Biochemist: The target is a LytTR family DNA-binding domain-containing protein from Bacillota, possibly just one domain of it: MKMKLFELEEILPRKFVRVSKSAIVNVKHIYSVERNITSASLISFAGTHKQLYASRSYYKLLKLRLGERRFL

The starting design is an 86-residue minibinder: SMLARKIEREARKLQREAGDNARITTEPAPGGILYVRVKRLKDTRKAKNTVLRAAKTLAIFIDREGARFEIIRQGGNTIVFEVELN

The two are predicted to dock like this:
């Protein structure tokens, strides 16, 4: 019985967004997203050198949540 | 650190509540990182729900403390919090 991050995302505050099948991030900590139209997009975080990739299919949701983040 | 101790205390509370349905561990790492792992121990709906509830509680707790973290699914049975202690 596999645990799916979508189930966790559904019960978390909206500031948390799934960026791939295997990762959830807090949009308030994102510095930038470098879009790659044909593959994964690169997420950089404020105040750290840490980077993660957003899978192509998650980019639209991530972009939407970034646009909304001042209300979260 | 104080933040690490607070998270470790919360993890121990959640471990007591989880019983044998989940294993909740903390592991300090170099660079001011704390790993918190929530592992499902049984292939049951109850154990899955125990893990999800514990992960939700941890996410809200760590967020309220103001720490940066990411949540990563590791395999089919483990949720990992990678927490920056600053």
């Amino acid at each position: 019985m596999k645990m799916k991050l979508f189930e966790l995302e559904e019960i978390l505050p909206r500031k948390f967004v799934r960026v791939s099948k295997s990762a959830i991030v807090n949009v308030k900590h994102i510095y930038s997203v470098e879009r790659n139209i044909t593959s994964a997009s690169l997420i950089s975080f404020a105040g750290t050198h840490k980077q993660l990739y957003a899978s192509r299919s998650y980019y639209k949701l991530l972009k939407l949540r970034l646009g909304e983040r001042r209300f979260l | 650190s104080m933040l690490a101790r607070k998270i470790e205390r919360e993890a121990r509370k959640l471990q007591r509540e989880a019983g044998d349905n989940a294993r909740i561990t903390t592991e300090p790492a170099p660079g001011g990182i704390l790993y918190v792992r929530v592992k499902r121990l049984k292939d049951t709906r109850k154990a899955k729900n125990t893990v999800l509830r514990a992960a939700k509680t941890l996410a809200i707790f760590i967020d309220r403390e103001g720490a940066r973290f990411e949540i990563i699914r590791q395999g089919g049975n483990t949720i990992v919090f990678e927490v920056e202690l600053n």

Where do they meet?

Structural biologist: All structures and outcomes here are computed, with no experimental confirmation. The binder's second helix lies across the target's Met3, Leu8, Ile11 and Leu12, flanked by salt bridges to the target's Glu7 and Lys15. Its third strand pairs backbone to backbone with the target, binder Ile71 with target Ile24 and binder Arg73 with target Ser22.

Biochemist: What does Glu84→His do, in the binder's fourth strand?

Structural biologist: It is predicted to strengthen binding, and this becomes the best design so far. Glutamate only grazes the target's Thr48 and Lys50, whereas histidine rests against Lys50. Binder Leu52 also reaches target Met3, and binder Ile72 meets target Ala23. The added packing may outweigh the loss of binder Glu70's salt bridge to that lysine.

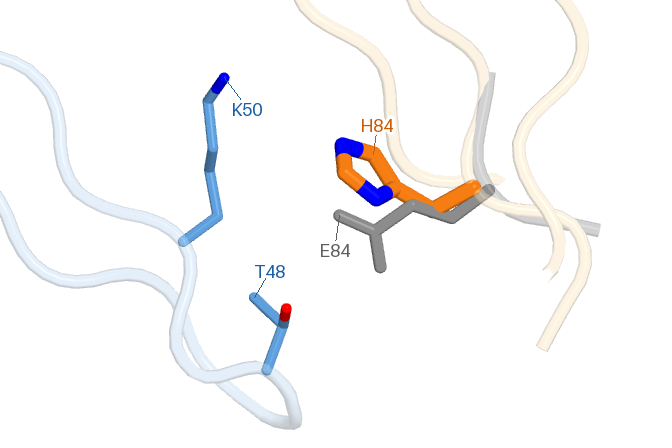
Glu84→His beside target Thr48 and Lys50, with the old side chain gray, the new one orange and target residues blue. Dashes in these pictures mark polar contacts in a single prediction; some don't hold up in repeat predictions, and the text doesn't count them.

Biochemist: Building on that, what about Asp43→Trp/Glu70→Ala/Arg73→Pro?

Structural biologist: That design is expected to be a far weaker binder and is dropped. The loop tryptophan touches target Met1 but loses aspartate's hydrogen bond to it. In the third strand, alanine hardly reaches target Leu52, and proline gives up the backbone bond to target Ser22. Proline has no amide hydrogen for strand pairing, making it a plausible culprit, though the swaps aren't separated.

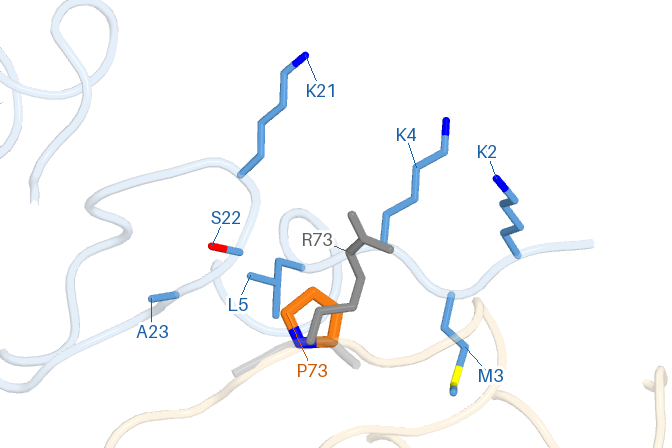
Arg73→Pro with target Lys2, Leu5 and Ser22.

Biochemist: And Glu70→Lys alone?

Structural biologist: It is predicted to destabilize the complex greatly, so glutamate stays. Lysine still contacts target Leu52, but binder Glu82 loses its salt bridge to target Lys50, and binder Ile72 leaves target Ala23. A positive charge so near the target's lysine is probably unwelcome.

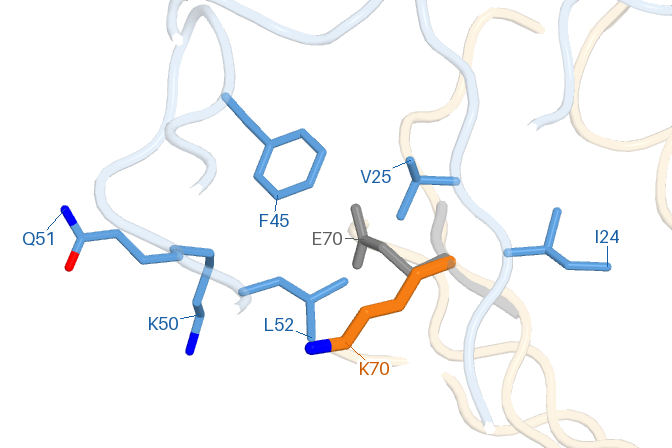
Glu70→Lys with target Phe45, Lys50 and Leu52.

Biochemist: How does Lys56→Tyr fare, in the second helix?

Structural biologist: Predicted binding is about the same, and the swap isn't kept. Both side chains lie against the target's Ile11 and Leu12, suggesting that lysine's hydrocarbon stem already supplies what this nonpolar patch needs.

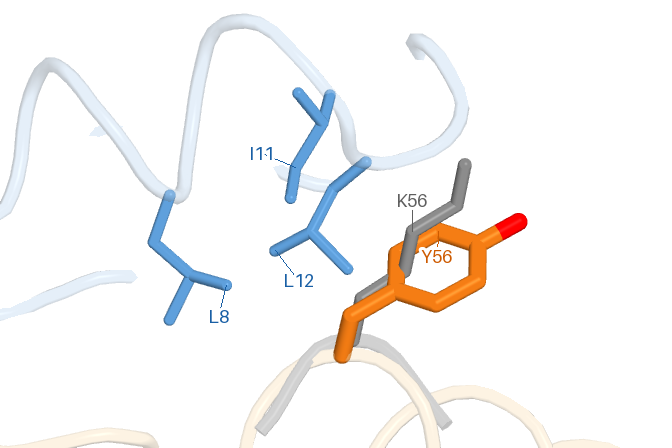
Lys56→Tyr with target Leu8, Ile11 and Leu12.

Biochemist: What comes of Arg40→Asn/Glu70→Val/Asn77→Asp?

Structural biologist: Together they are predicted to boost binding, and all three join His84 in the best design so far. Asn40, in the second strand, loses arginine's hydrogen bond to target Met1. Val70 leaves target Leu52 and skims the surface around target Phe16, while Asp77, in a loop, makes no lasting contact.

The gains lie elsewhere: binder Ala59 meets target Phe16, and binder Phe69 meets target His29 and Phe45. Target Ile24 now pairs with binder Ile72, so the third strand appears to have slid by a residue. That may explain the improvement, but no single swap can take the credit.

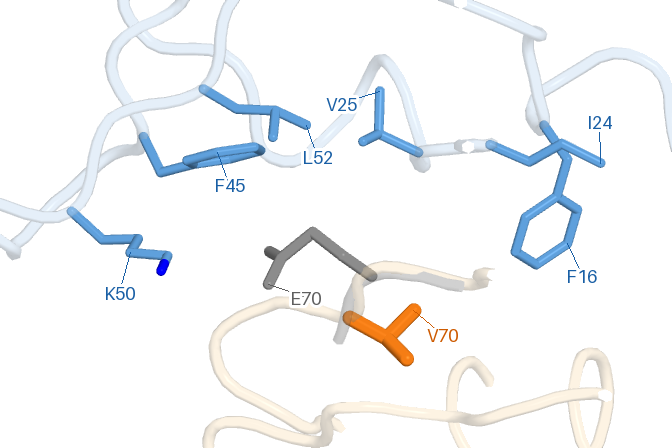
Glu70→Val with target Phe16, Ile24, Val25 and Leu52.

Biochemist: From there, what about Lys56→Arg/Val70→Ile/Gln74→Leu?

Structural biologist: The complex is predicted to be about as stable, so none is adopted. Arginine adds a hydrogen bond to target Ile11's backbone, and isoleucine reaches target Phe16. Leucine, in the third strand, lies along target Met3, Lys4 and Leu5 but cannot reproduce glutamine's side-chain hydrogen bonds to the backbone there. The gains and losses may cancel.

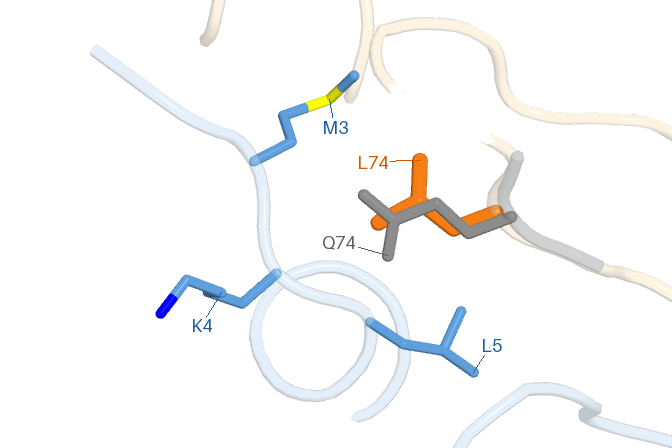
Gln74→Leu with target Met3, Lys4 and Leu5.

Biochemist: What does Gly32→Asn do?

Structural biologist: It leaves predicted binding essentially unchanged, and glycine stays. This loop lies away from the interface, and neither residue makes a steady contact with the target.

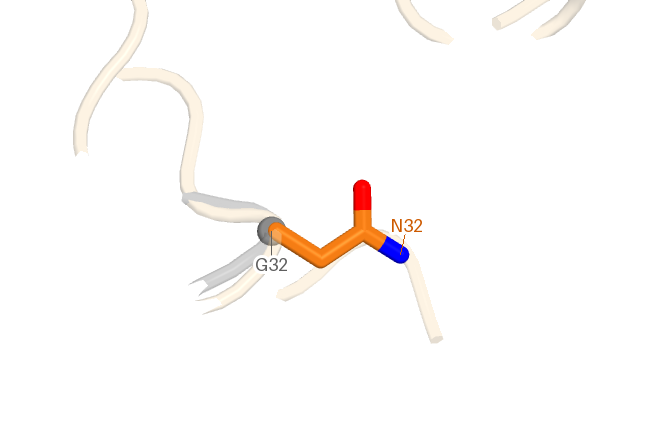
Gly32→Asn, with no target residue near enough to be drawn.

Biochemist: And Asp43→Gln/Leu52→Met/Ala55→Arg?

Structural biologist: This is expected to be a comparable binder and isn't carried forward. Glutamine lets go of target Met1. In the second helix, methionine trades target Met3 and Glu7 for Lys4 and Ile11, and both it and arginine maintain contact with target Leu8. Binder Lys48 loses its salt bridge to target Glu7. The helix seems to tolerate some repacking while that leucine stays covered.

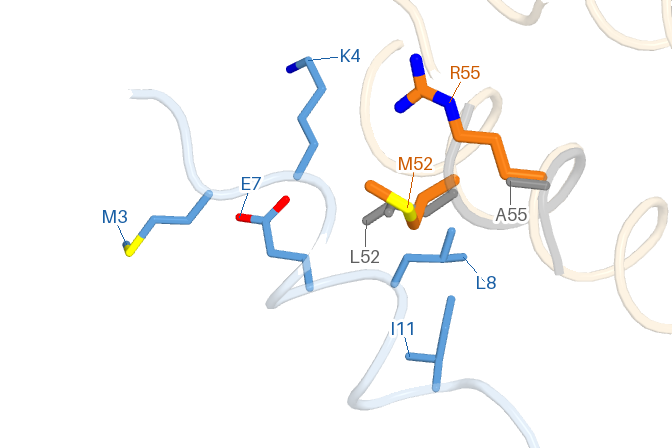
Leu52→Met/Ala55→Arg with target Met3, Glu7, Leu8 and Ile11.

Biochemist: How about Lys56→Leu/Asp63→Trp/Gln74→Asn?

Structural biologist: The combination is predicted to diminish binding sharply and is discarded. Leucine preserves the contacts with target Ile11 and Leu12. Tryptophan, further along the second helix, leans on target Lys15 but forfeits aspartate's salt bridge to it and the hydrogen bond to target Asn26. Asparagine, shorter than glutamine, still bonds to target Met3 but no longer to Leu5. These polar losses are a likely cause, although their individual costs are unknown.

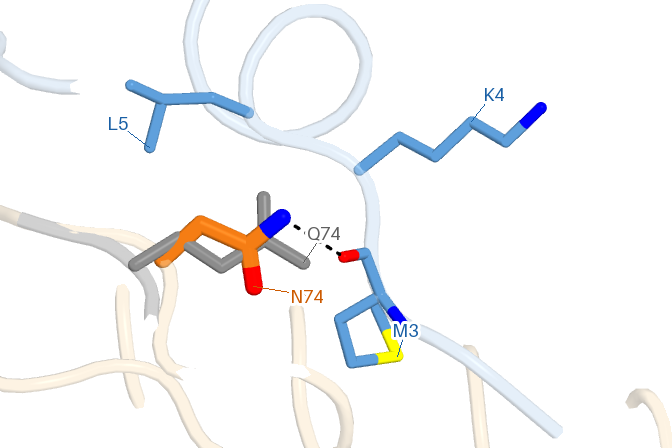
Gln74→Asn with target Met3, Lys4 and Leu5.

Biochemist: What happens with Leu52→Phe/Ile72→Phe/His84→Tyr?

Structural biologist: They are predicted to weaken binding, so the best design so far stands. Binder Phe52 keeps leucine's partners, and Tyr84 settles against target Lys50. Binder Phe72, however, touches target Ala23 in place of Phe16 and Ile24, and the backbone pairing with Ile24 disappears. The ring may be too bulky to let the strand sit properly, though the other swaps could contribute.

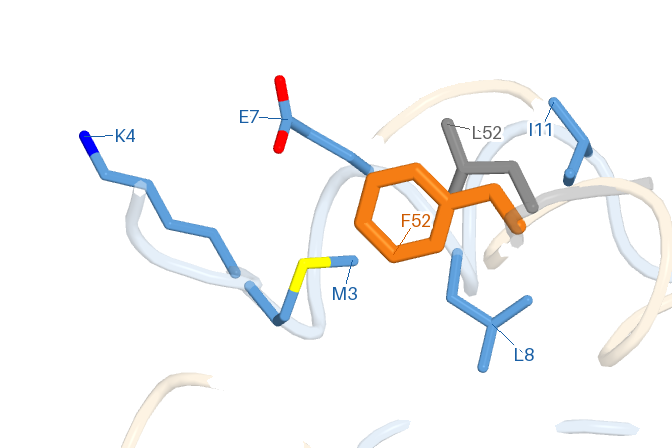
Leu52→Phe with target Met3, Glu7 and Leu8.

Biochemist: And Lys48→Ile/Ala59→Ile/Ile79→Leu?

Structural biologist: No real change in stability is predicted, and the swaps are left behind. In the second helix, Ile48 lies along target Met1, Lys2 and Met3 without lysine's salt bridge to target Glu7, but binder Arg45 takes over that bridge, perhaps compensating. Ile59 still meets target Phe16, and Leu79, in the fourth strand, still covers target Met3 and Leu8.

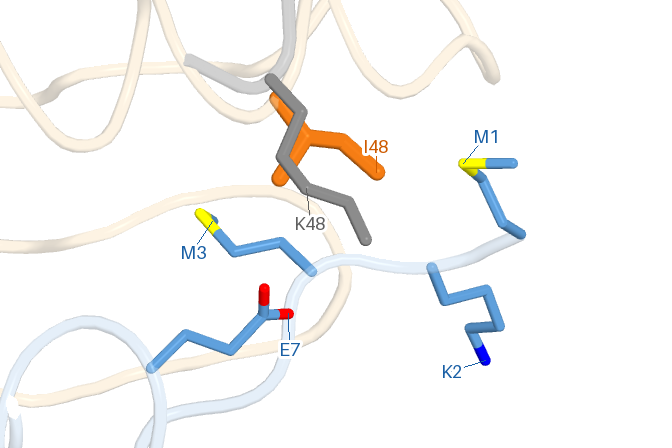
Lys48→Ile with target Met1, Lys2, Met3 and Glu7.

Biochemist: What does Val70→Tyr bring?

Structural biologist: Binding is expected to stay level, so valine remains. Tyrosine reaches the target's Phe45 and Lys50, whereas valine only skims the surface. But binder Phe69 loses its contacts with target His29 and Phe45, so the neighboring rings may be competing for the same area.

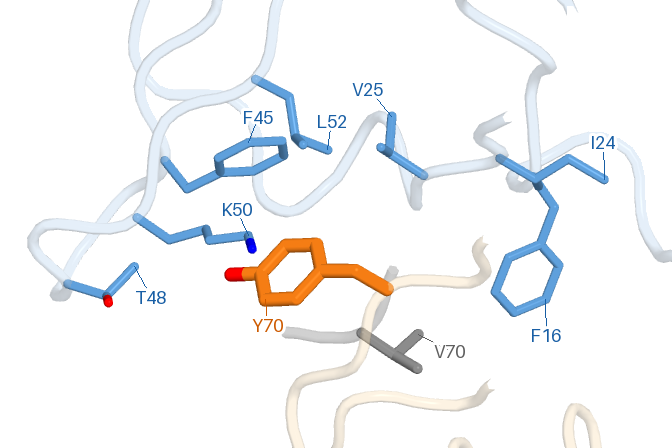
Val70→Tyr with target Phe16, Phe45 and Lys50.

Biochemist: And Asp43→Ser?

Structural biologist: It is predicted neither to boost nor to diminish binding, and isn't retained. Serine loses aspartate's hydrogen bond to target Met1 and scarcely touches that residue. This loop's hold on the start of the target chain therefore seems to matter little.

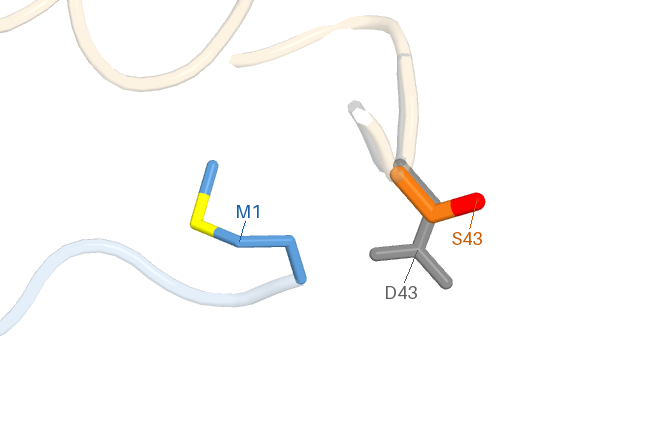
Asp43→Ser with target Met1.

Biochemist: What about Phe69→Asn, in the third strand?

Structural biologist: This swap is predicted to stabilize the complex, and it enters the best design so far. Phenylalanine contacts the target's His29, Phe45, Thr48 and Lys50; asparagine keeps only His29 and Phe45. Next door, binder Arg68 gains a hydrogen bond from its backbone to target His29 and settles against target Thr48. The smaller, polar side chain may let this end of the strand fit more closely.

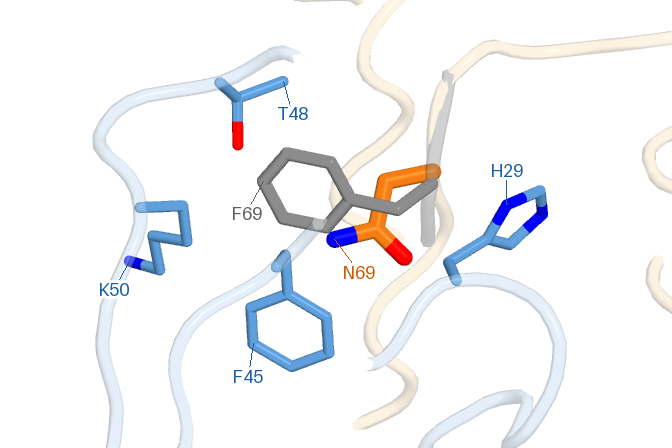
Phe69→Asn with target His29, Phe45, Thr48 and Lys50.

Biochemist: How does Lys48→Leu/Arg68→Leu/Asn69→Phe compare with that?

Structural biologist: It is expected to be a much weaker binder and is set aside. Beforehand, binder Lys48 bridges to target Glu7, while binder Arg68 and Asn69 hold the region around target His29. The variant can't be placed on the target with confidence, so its contacts offer no explanation. Phenylalanine at position 69 allows docking in earlier designs, which casts suspicion on the leucines or on the combination.

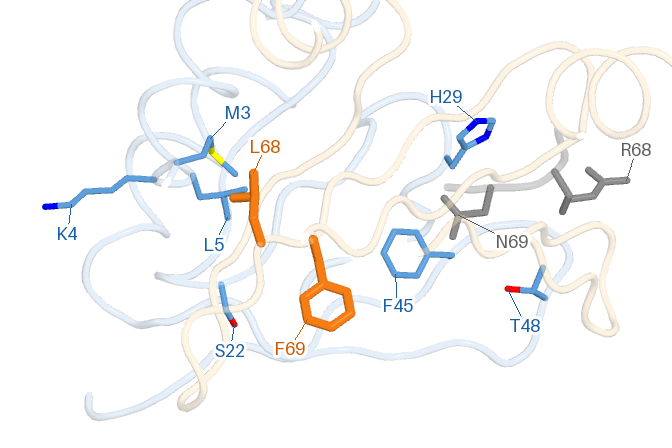
Arg68→Leu/Asn69→Phe, with the variant laid onto the earlier design's pose and target His29, Phe45 and Thr48 among the residues drawn.

Biochemist: And Arg45→Glu/Lys56→Arg/Arg73→Pro?

Structural biologist: These are predicted to weaken binding severely, and none is kept. Position 45, in the second helix, has little contact either way, and Arg56 again bonds to target Ile11's backbone. Arg73 sits near target Lys50, but proline lies against target Leu5 and Ser22, and binder Asn69 loses target His29 and Phe45. The strand seems displaced. Both designs containing Pro73 fare badly, which implicates proline without isolating it.

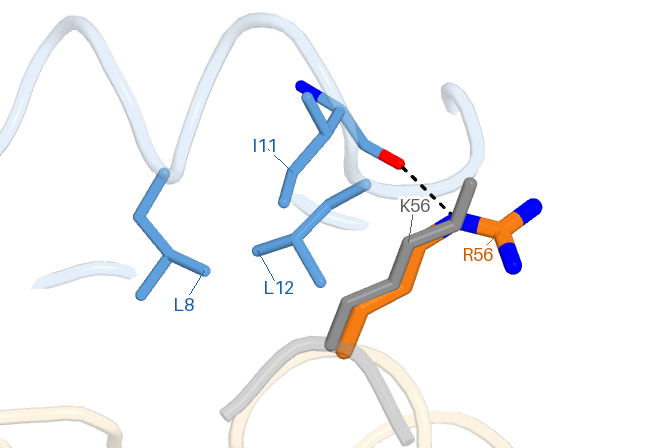
Lys56→Arg with target Leu8, Ile11 and Leu12.

Biochemist: What does Arg73→Gln do on its own?

Structural biologist: Predicted binding hardly moves, so arginine stays. Glutamine removes a positive charge near target Lys50 and touches target Ala23. Apparently that repulsion costs little, and arginine's side chain is dispensable. Any harm from proline here would then more likely come from its effect on the backbone.

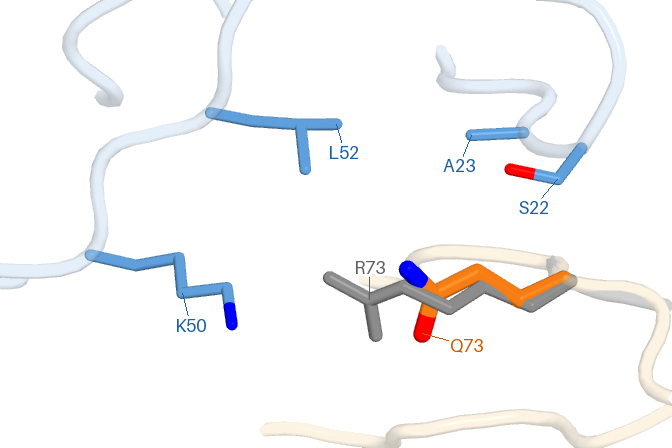
Arg73→Gln with target Ser22, Ala23, Lys50 and Leu52.

Biochemist: And Ile72→Met?

Structural biologist: It is expected to bind about equally well and isn't adopted. Methionine preserves isoleucine's contacts with target Phe16 and Ile24, including the backbone pairing, and extends to target Leu12. A flexible nonpolar chain seems to fit, with no clear benefit from its extra reach.

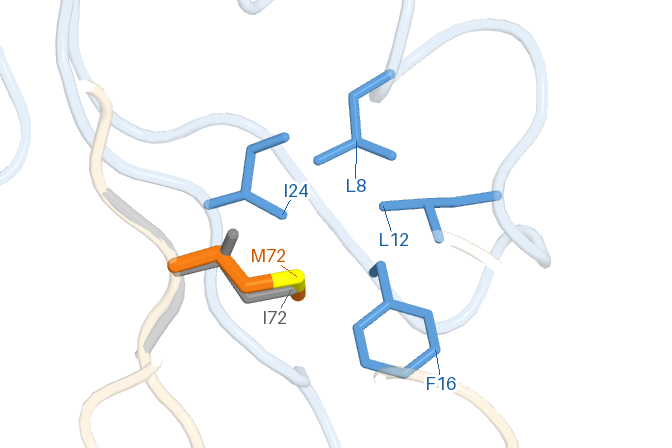
Ile72→Met with target Leu8, Leu12, Phe16 and Ile24.

Biochemist: Which design is best overall?

Structural biologist: The one carrying Arg40→Asn/Phe69→Asn/Glu70→Val/Asn77→Asp/Glu84→His. It is expected to be a far stronger binder than the start, and its interface is modelled with confidence.

Its sequence is: SMLARKIEREARKLQREAGDNARITTEPAPGGILYVRVKNLKDTRKAKNTVLRAAKTLAIFIDREGARNVIIRQGGDTIVFEVHLN

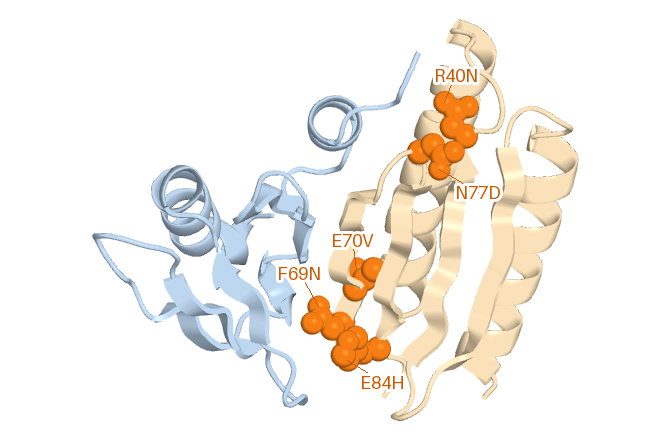
The whole final complex, with the target pale blue, the binder pale orange and side chains that differ from the start as orange spheres.

Biochemist: So what does this target want from a binder?

Structural biologist: The predictions favor a paired strand beside a helix that covers the target's nonpolar patch. On the strand, binder position 72 suits isoleucine or methionine, lying against target Phe16 and pairing with target Ile24. Binder Gln74 pairs with target Ser22 and bonds to the backbone of target Met3 and Leu5, though a design with leucine there holds level. Asparagine is favored over phenylalanine at 69, with Arg68 beside it engaging target His29 and Thr48. Uncharged valine, isoleucine and tyrosine all appear acceptable at 70.

On the helix, positions 52, 55, 56 and 59 supply hydrocarbon surface for the target's Met3, Leu8, Ile11, Leu12 and Phe16, helped by binder Ile79, and extra bulk brings no evident gain. Polar partners line the edges: binder Lys48 for target Glu7, binder Asp63 for target Lys15, Asn26 and Lys28, and binder Glu82 and His84 for target Lys50.

The clearest thing to avoid is lysine at binder position 70. With less certainty, because they come in combinations, the predictions also disfavor proline at 73, phenylalanine at 72, tryptophan at 63, and leucines replacing Lys48 and Arg68 together.